The target was the flagellar protein FlhE from Halomonas.

Target sequence: MRSRRYAALALALCLMTPAWPSLGAGSWVASHTGPRVALADATTRSQPLVPPTRLAAGSRITRVSWRFELPEAGQVTGRLCHPLRCIPLSSQRGSTEGLAGLDADAPLTFHFRLARPGPAVETRGLQVIVNYREG

Starting binder: NSVKIEIIPEEDGVLLDISVEAKDKGWWLFHWVELPKDLSKEEIEKIKKILKEKLEKALKESKTPEEMHQKYLKILKELGFDENGELIEKLQ

Folding the sequences together gives this model.
């Protein structure tokens, strides 16, 4: 009678300390100075923002956070691009799940255009934070 | 070198806008933490103070932005936030 209760507790403790390897979650960050954006009808690309080390095979994006700075708000329109997909950026900073499921061990680039024709705009403070799960 | 935290009110809560600058090493990081709107001003200021102190220590110990980022994630976890800077509400 009492041995069944102890066996159940021992079994529960074994289940609470799994023997299987856990797939990890991770996060990487990259920052660059920004490009000078001079064109309203053509794209200016940032330098690629890359993971600082290789990631485990099969790592997939869960969320990306971004930031860039402008001299004045609204001077550029922006997109954030993975090799397989671009998403529009509605603000100078935010988070998106729009790249979720894509390979996390990949470069991201900012793509900018002037919001209207006019003087060139210096962007700066470009940053991405990529949250991912190993596959 | 500095850690600056700005309190930004939002409709559904409060944003802590975190700027980390390592001028002597030439890099920077930006993070943010989302707090629920039912916290008092005193609770928000207490969280801000604790977070600032921990991040300043982490900045002194960090040589690269990646190292600082990993310490930031550890600090978030200790304070009950997920990796996105949102309060977990003890879901873990």
């Amino acid at each position: 009678m009492r041995s069944r209760r102890y066996a159940a507790l021992a079994l529960a403790l074994c289940l609470m300390t799994p023997a299987w390897p856990s797939l990890g979650a991770g996060s990487w960050v990259a920052s660059h100075t920004g490009p000078r954006v001079a064109l309203a009808d053509a794209t200016t690309r940032s330098q690629p923002l890359v993971p600082p080390t290789r990631l485990a095979a099969g790592s997939r994006i869960t969320r990306v956070s971004w930031r860039f700075e402008l001299p004045e708000a609204g001077q550029v329109t922006g997109r954030l691009c993975h090799p397989l997909r671009c998403i529009p950026l509605s603000s100078q900073r935010g988070s998106t799940e729009g790249l979720a499921g894509l390979d996390a061990d990949a470069p991201l680039t900012f793509h900018f255009r002037l919001a209207r024709p006019g003087p060139a705009v210096e962007t700066r403070g470009l940053q991405v934070i990529v949250n991912y799960r190993e596959g | 070198n500095s850690v600056k935290i700005e309190i930004i009110p939002e409709e559904d809560g409060v944003l802590l806008d975190i700027s980390v600058e390592a001028k002597d090493k030439g890099w920077w990081l930006f993070h943010w933490v989302e707090l629920p709107k039912d916290l008092s001003k005193e609770e928000i200021e207490k969280i801000k103070k604790i977070l600032k102190e921990k991040l300043e220590k982490a900045l002194k110990e960090s040589k690269t932005p990646e190292e600082m980022h990993q310490k930031y994630l550890k600090i978030l976890k200790e304070l009950g936030f997920d990796e996105n800077g949102e309060l977990i509400e003890k879901l873990q």

All structures and binding outcomes here were computed, with no affinity measurements behind them.

Round 1 made the substitution K4E in the binder's first strand, where the lysine had no lasting contact with the target. It was predicted to weaken binding greatly, so the starting binder remained the best design so far. The glutamate made no steady contact either, but the binder shifted and its E66 came to rest against the target's V29. These contacts did not explain the loss.

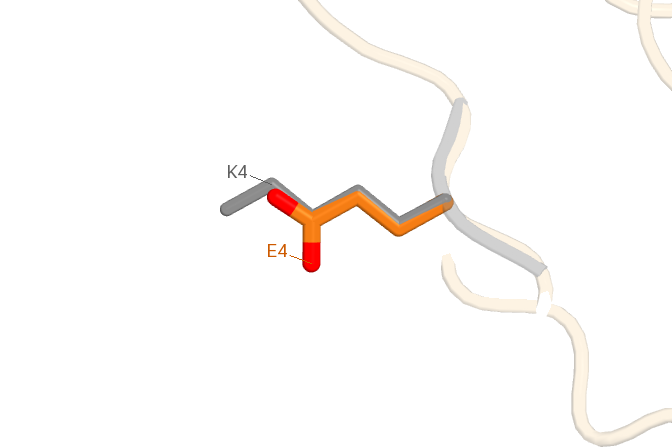
K4E, with the old binder overlaid on the new pose, old side chain gray, new one orange and no target residue (otherwise blue) near enough to draw. In every panel, a dashed line is a polar contact in that particular model; some don't hold up in repeat predictions, and the text doesn't count them.

Round 2 tried D17T in the second strand, replacing an aspartate that formed salt bridges with the target's R67 and R93. Predicted binding weakened sharply, and the substitution was dropped. The variant had no reliable pose, probably because a neutral threonine could not balance the arginines' charge.

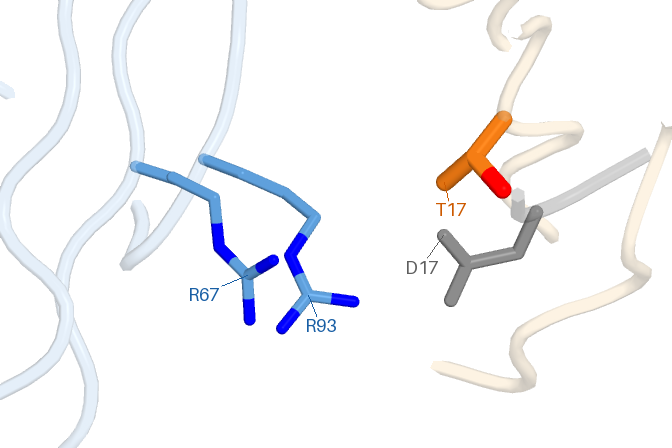
D17T beside the target's R67 and R93.

In round 3, F30Y altered a third-strand residue that lay against the target's R67 and Q127 and made a backbone hydrogen bond to Q127. This was predicted to impair binding severely and was not kept. The complex could not be modelled with confidence. Tyrosine adds only a hydroxyl, so the site may have lacked room or a partner for it.

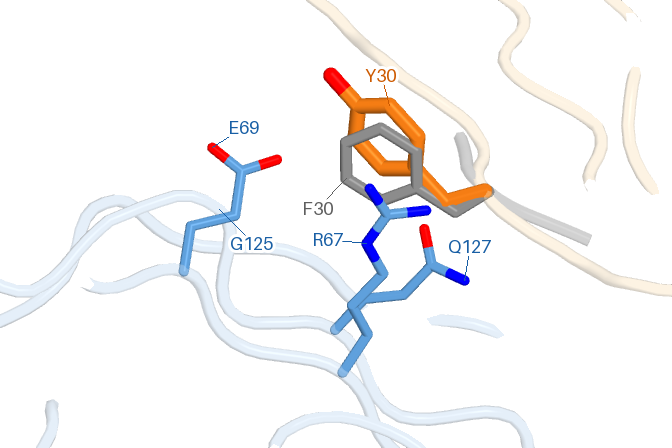
F30Y on the earlier pose, with the target's R67, E69, G125 and Q127.

Round 4 tested N84P in a loop, where the asparagine leaned on the target's R63 and hydrogen-bonded to its N131. Proline was predicted to weaken binding and was set aside. The pose moved, leaving a backbone hydrogen bond to N131 but no packing on R63. A small, polar side chain seemed to suit this spot better than a rigid ring.

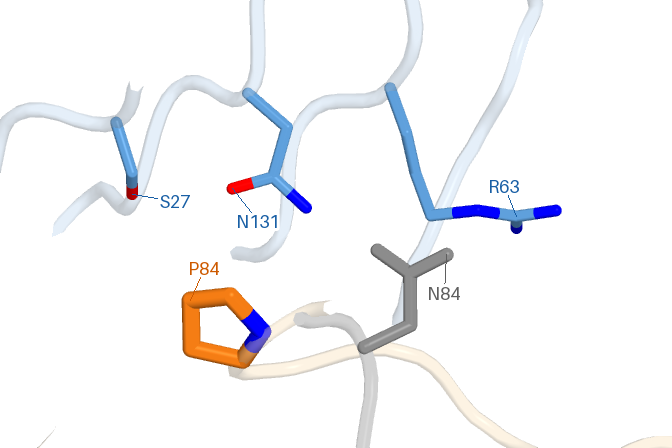
N84P near the target's S27, R63 and N131.

Round 5 introduced D17E, lengthening the acid that paired with the target's R67 and R93. It was predicted to impair binding heavily and was discarded. No dependable pose emerged even though the charge was preserved, suggesting that the carboxylate also had to sit at the right distance from the strand.

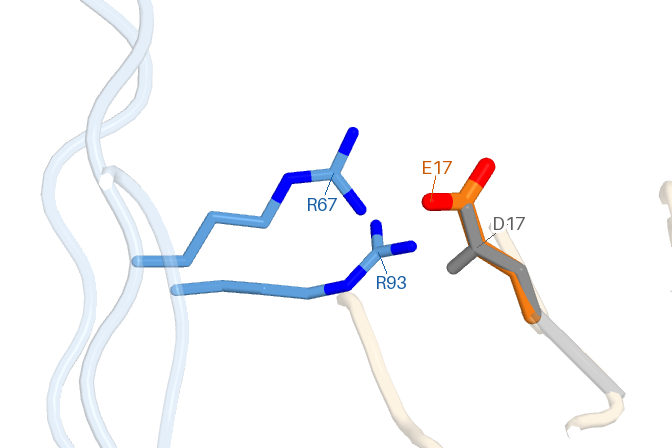
D17E on the earlier pose, with the target's R67 and R93.

N84K, in round 6, replaced the asparagine touching the target's R63 and N131. Binding was predicted to weaken far below that of the best design so far, which stayed in place. The variant's placement was uncertain. A long, positive side chain next to R63 could have been repelled while also giving up the amide's hydrogen bond.

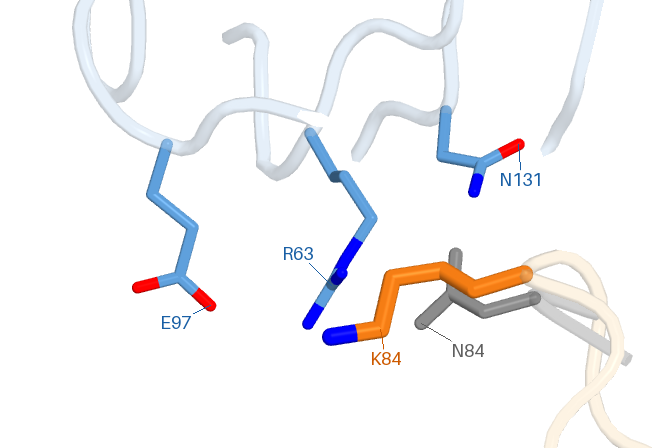
N84K on the earlier pose, with the target's R63, E97 and N131.

Round 7 put F30T in place of the ring resting on the target's R67 and Q127. The substitution was predicted to weaken binding drastically and was rejected. It yielded no trustworthy pose. Threonine is comfortable in strands, but was probably too small to cover the flat surfaces of those side chains.

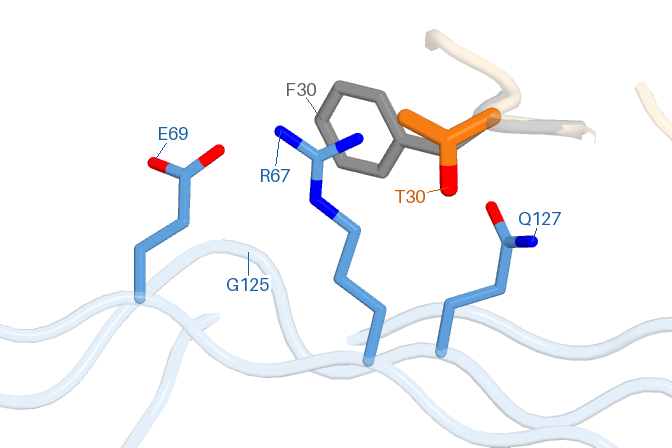
F30T on the earlier pose, with the target's R67, E69, G125 and Q127.

Round 8 examined L29K, at a third-strand leucine that packed against the target's V29. Lysine was predicted to impair binding greatly, so leucine stayed. The binder no longer settled in a clear position, plausibly because a charged group had entered a hydrophobic contact where shedding water would be costly.

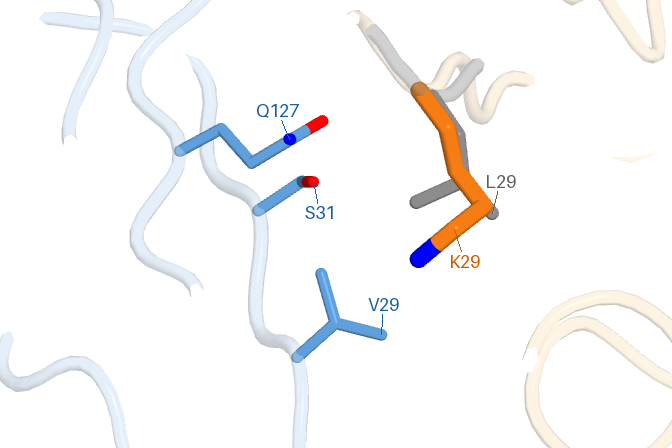
L29K on the earlier pose, with the target's V29, S31 and Q127.

In round 9, I8L changed a first-strand residue that only grazed the target's R93. It was predicted to weaken binding and was not retained. Leucine was just as marginal a contact, and the binder's E86 even gained a salt bridge with the target's R63. The contacts left the decline unexplained, though isoleucine's stronger preference for strands may have mattered.

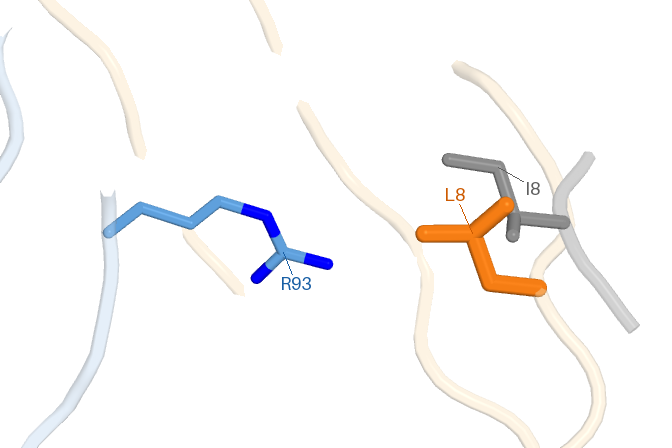
I8L beside the target's R93.

Round 10 reversed a loop charge with E83K, where the glutamate just brushed the target's N131. Predicted binding was strongly impaired, and the substitution was abandoned. No convincing pose was found. So faint an original contact explained little, but added positive charge may have been unwelcome on this arginine-rich face of the target.

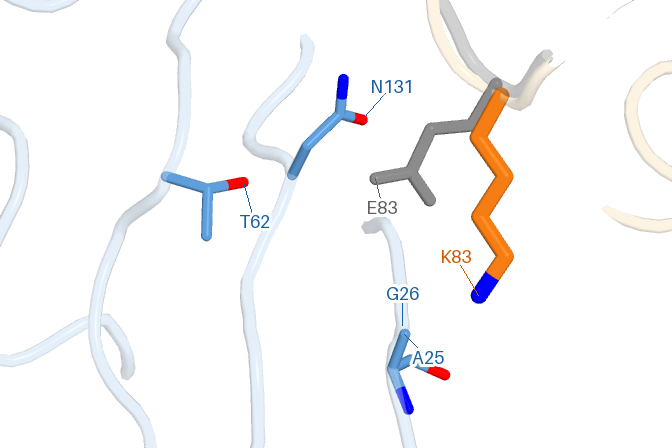
E83K on the earlier pose, with the target's A25, G26, T62 and N131.

Round 11 returned to the phenylalanine lying on the target's R67 and Q127, with F30Q. This was predicted to weaken binding by a wide margin and was dropped. The pose was unresolved. Glutamine offered reach, but its flexible, polar side chain was probably a poor replacement for a broad nonpolar ring.

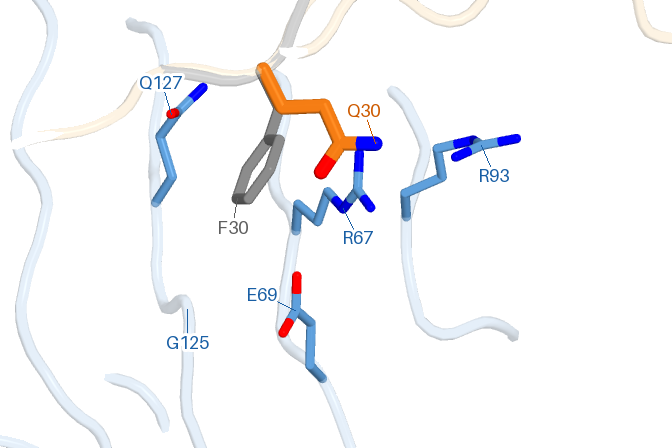
F30Q on the earlier pose, with the target's R67, E69, R93, G125 and Q127.

Round 12 tried F30V at the same contact with the target's R67 and Q127. Valine was predicted to impair binding severely, and phenylalanine was kept. Again there was no reliable pose. Hydrophobicity alone appeared insufficient, and together the variants here pointed to a need for phenylalanine's particular size and shape.

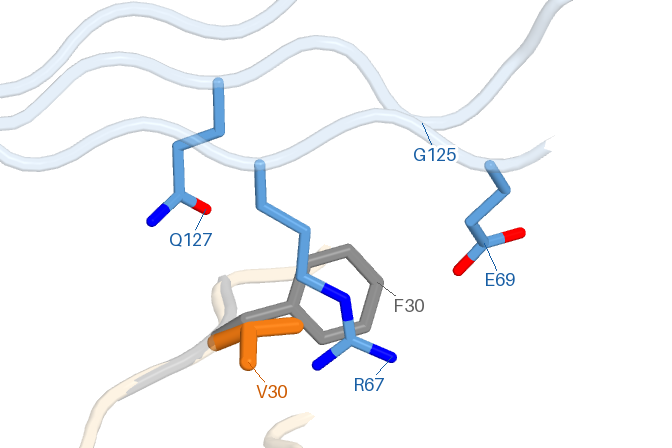
F30V on the earlier pose, with the target's R67, E69, G125 and Q127.

E83P, in round 13, replaced the glutamate in glancing contact with the target's N131. It was predicted to weaken binding and was set aside. Proline also hardly reached N131, so the contacts gave no clear reason. It may have constrained the loop without offering any polar group in return.

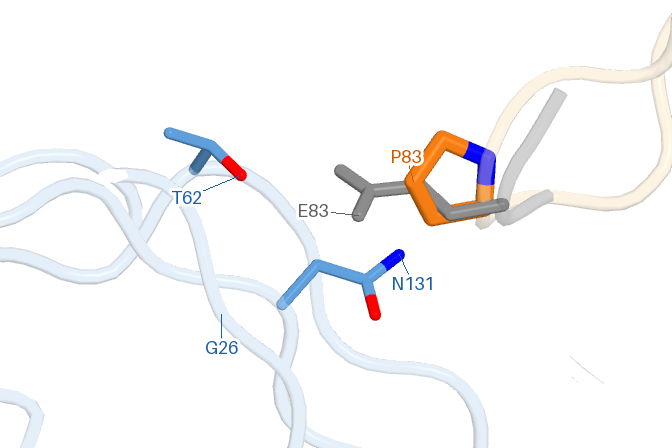
E83P near the target's G26, T62 and N131.

Round 14 made D17N, turning the acid that bridged the target's R67 and R93 into an amide. Binding was predicted to weaken dramatically, and aspartate stayed. The variant could not be placed with confidence. Since asparagine kept the size and glutamate had kept the charge, the position apparently needed both at once.

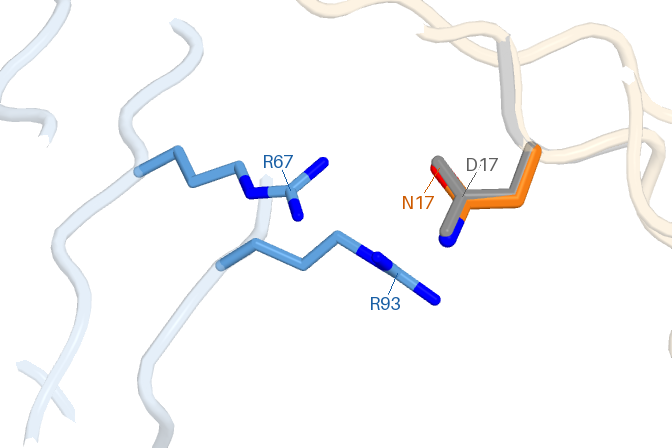
D17N on the earlier pose, with the target's R67 and R93.

Round 15 moved to the second helix with H69S. The histidine hydrogen-bonded to the target's S27 and nestled against its S27, W28, V29 and I129. Serine was predicted to impair binding greatly and was rejected. No firm pose remained, probably because so short a side chain could not fill the space the ring had occupied.

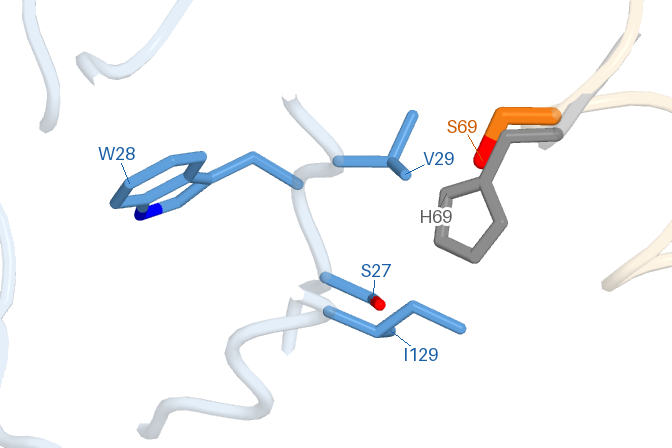
H69S on the earlier pose, with the target's S27, W28, V29 and I129.

In round 16, Q70F replaced the neighboring glutamine, which hydrogen-bonded to the backbone of the target's S27. This was predicted to weaken binding and was not adopted. The binder shifted, and phenylalanine found no lasting contact. Its ring could not supply that hydrogen bond, which likely accounted for the loss.

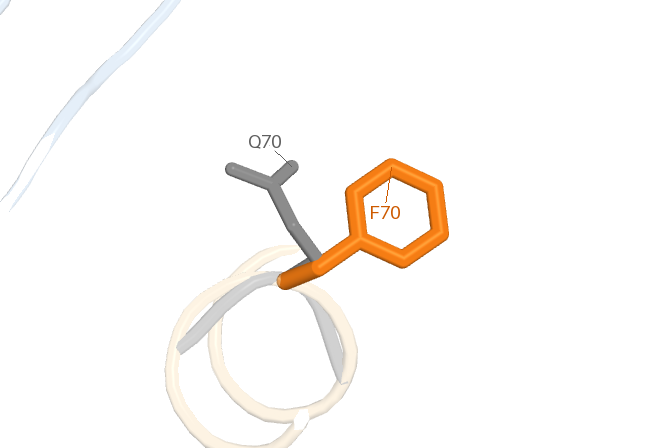
Q70F, with the old binder overlaid on the new pose and no target residue near enough to draw.

Round 17 tested H69Q, at the histidine set against the target's S27, W28, V29 and I129. It was predicted to impair binding steeply, leaving the starting binder as the best design so far. The pose was indeterminate. Glutamine can mimic histidine's hydrogen bonding, so the flat ring was probably what it and serine both lacked.

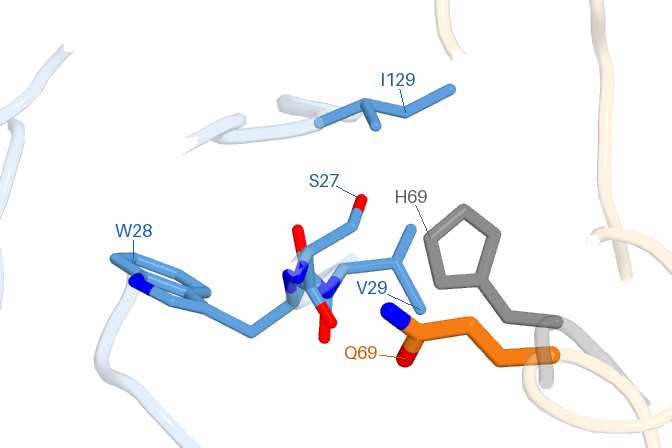
H69Q on the earlier pose, with the target's S27, W28, V29 and I129.

Round 18 introduced E83Q, at the glutamate that skimmed the target's N131. It was predicted to improve binding and became the best design so far. Glutamine hydrogen-bonded to the backbone of the target's G26, packed against its N131 and made a backbone hydrogen bond to that residue. A neutral amide can both donate and accept hydrogen bonds, which probably suited this site better than glutamate, lysine or proline. The binder's E86 also paired with the target's R63, but that bridge had appeared with I8L without a net benefit.

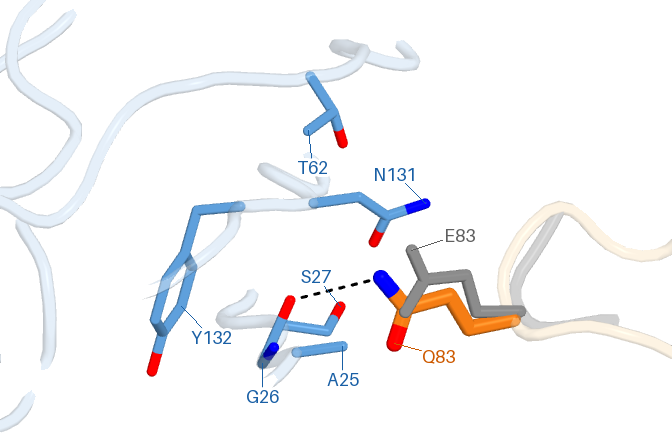
E83Q among the target's A25, G26, S27, T62, N131 and Y132.

Round 19 added W32Q to the E83Q design, whose third-strand tryptophan lay across the target's S65, R67, R93 and G94. The substitution was predicted to strengthen binding and was kept. Glutamine made a backbone hydrogen bond to the target's S65, packed on its G94 and S95, and hydrogen-bonded to both the backbone and side chain of S95.

The pose also shifted. The binder's S19 gained a hydrogen bond to the target's R93, and its E21 a salt bridge with the target's R67. The binder's W28 left the target's S31, H32 and T33 and came against R67. Removing the bulky indole probably let the binder reseat while the amide satisfied nearby polar groups.

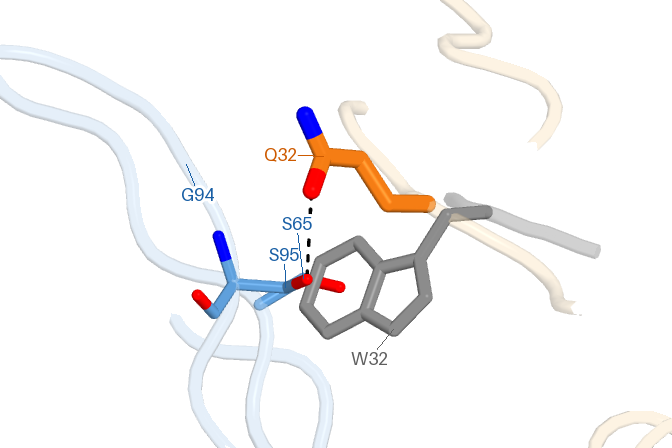
W32Q, with the old binder overlaid on the new pose, beside the target's S65, G94 and S95.

The best design overall carried W32Q+E83Q. It was predicted to bind far more strongly than the starting binder, with a confidently modelled interface.

Final binder: NSVKIEIIPEEDGVLLDISVEAKDKGWWLFHQVELPKDLSKEEIEKIKKILKEKLEKALKESKTPEEMHQKYLKILKELGFDQNGELIEKLQ

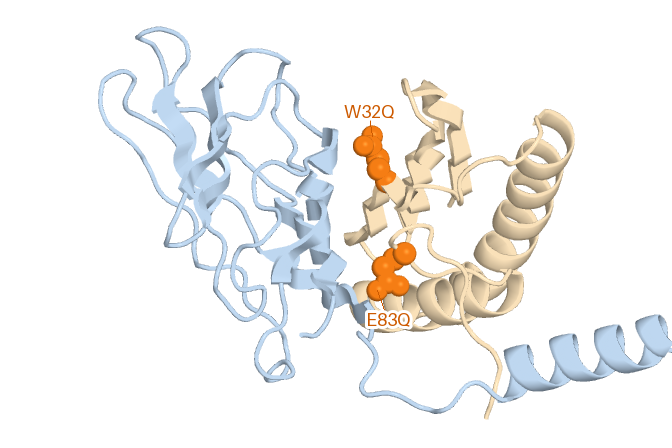
The final complex, with the target pale blue, the binder pale orange and the substituted side chains as orange spheres.

The predictions favored a binder that met this target's exposed arginines with well-placed acids. In the final model, binder D17 paired with target R93, E21 with R67, E34 with R63 and E86 with R133. Only D17 was varied, and it seemed to need both its charge and its short reach.

Packing favored phenylalanine at binder position 30, against the target's S65, W66, R67, R93 and G94, and leucine at 29, against its I129. Histidine was preferred at 69, beside the target's S27, W28, V29 and I129. The binder's W28 and F30 also made backbone hydrogen bonds to the target's Q127.

At polar sites the predictions favored neutral amides: glutamine at binder position 32 for the target's S95, glutamine at 83 for its G26 and N131, and the original Q70 and N84. They disfavored lysine at 29, 83 or 84, proline at 83 or 84, and every tested replacement for the rings at 30 and 69. Even K4E and I8L, at positions with little or no target contact, were predicted to weaken binding.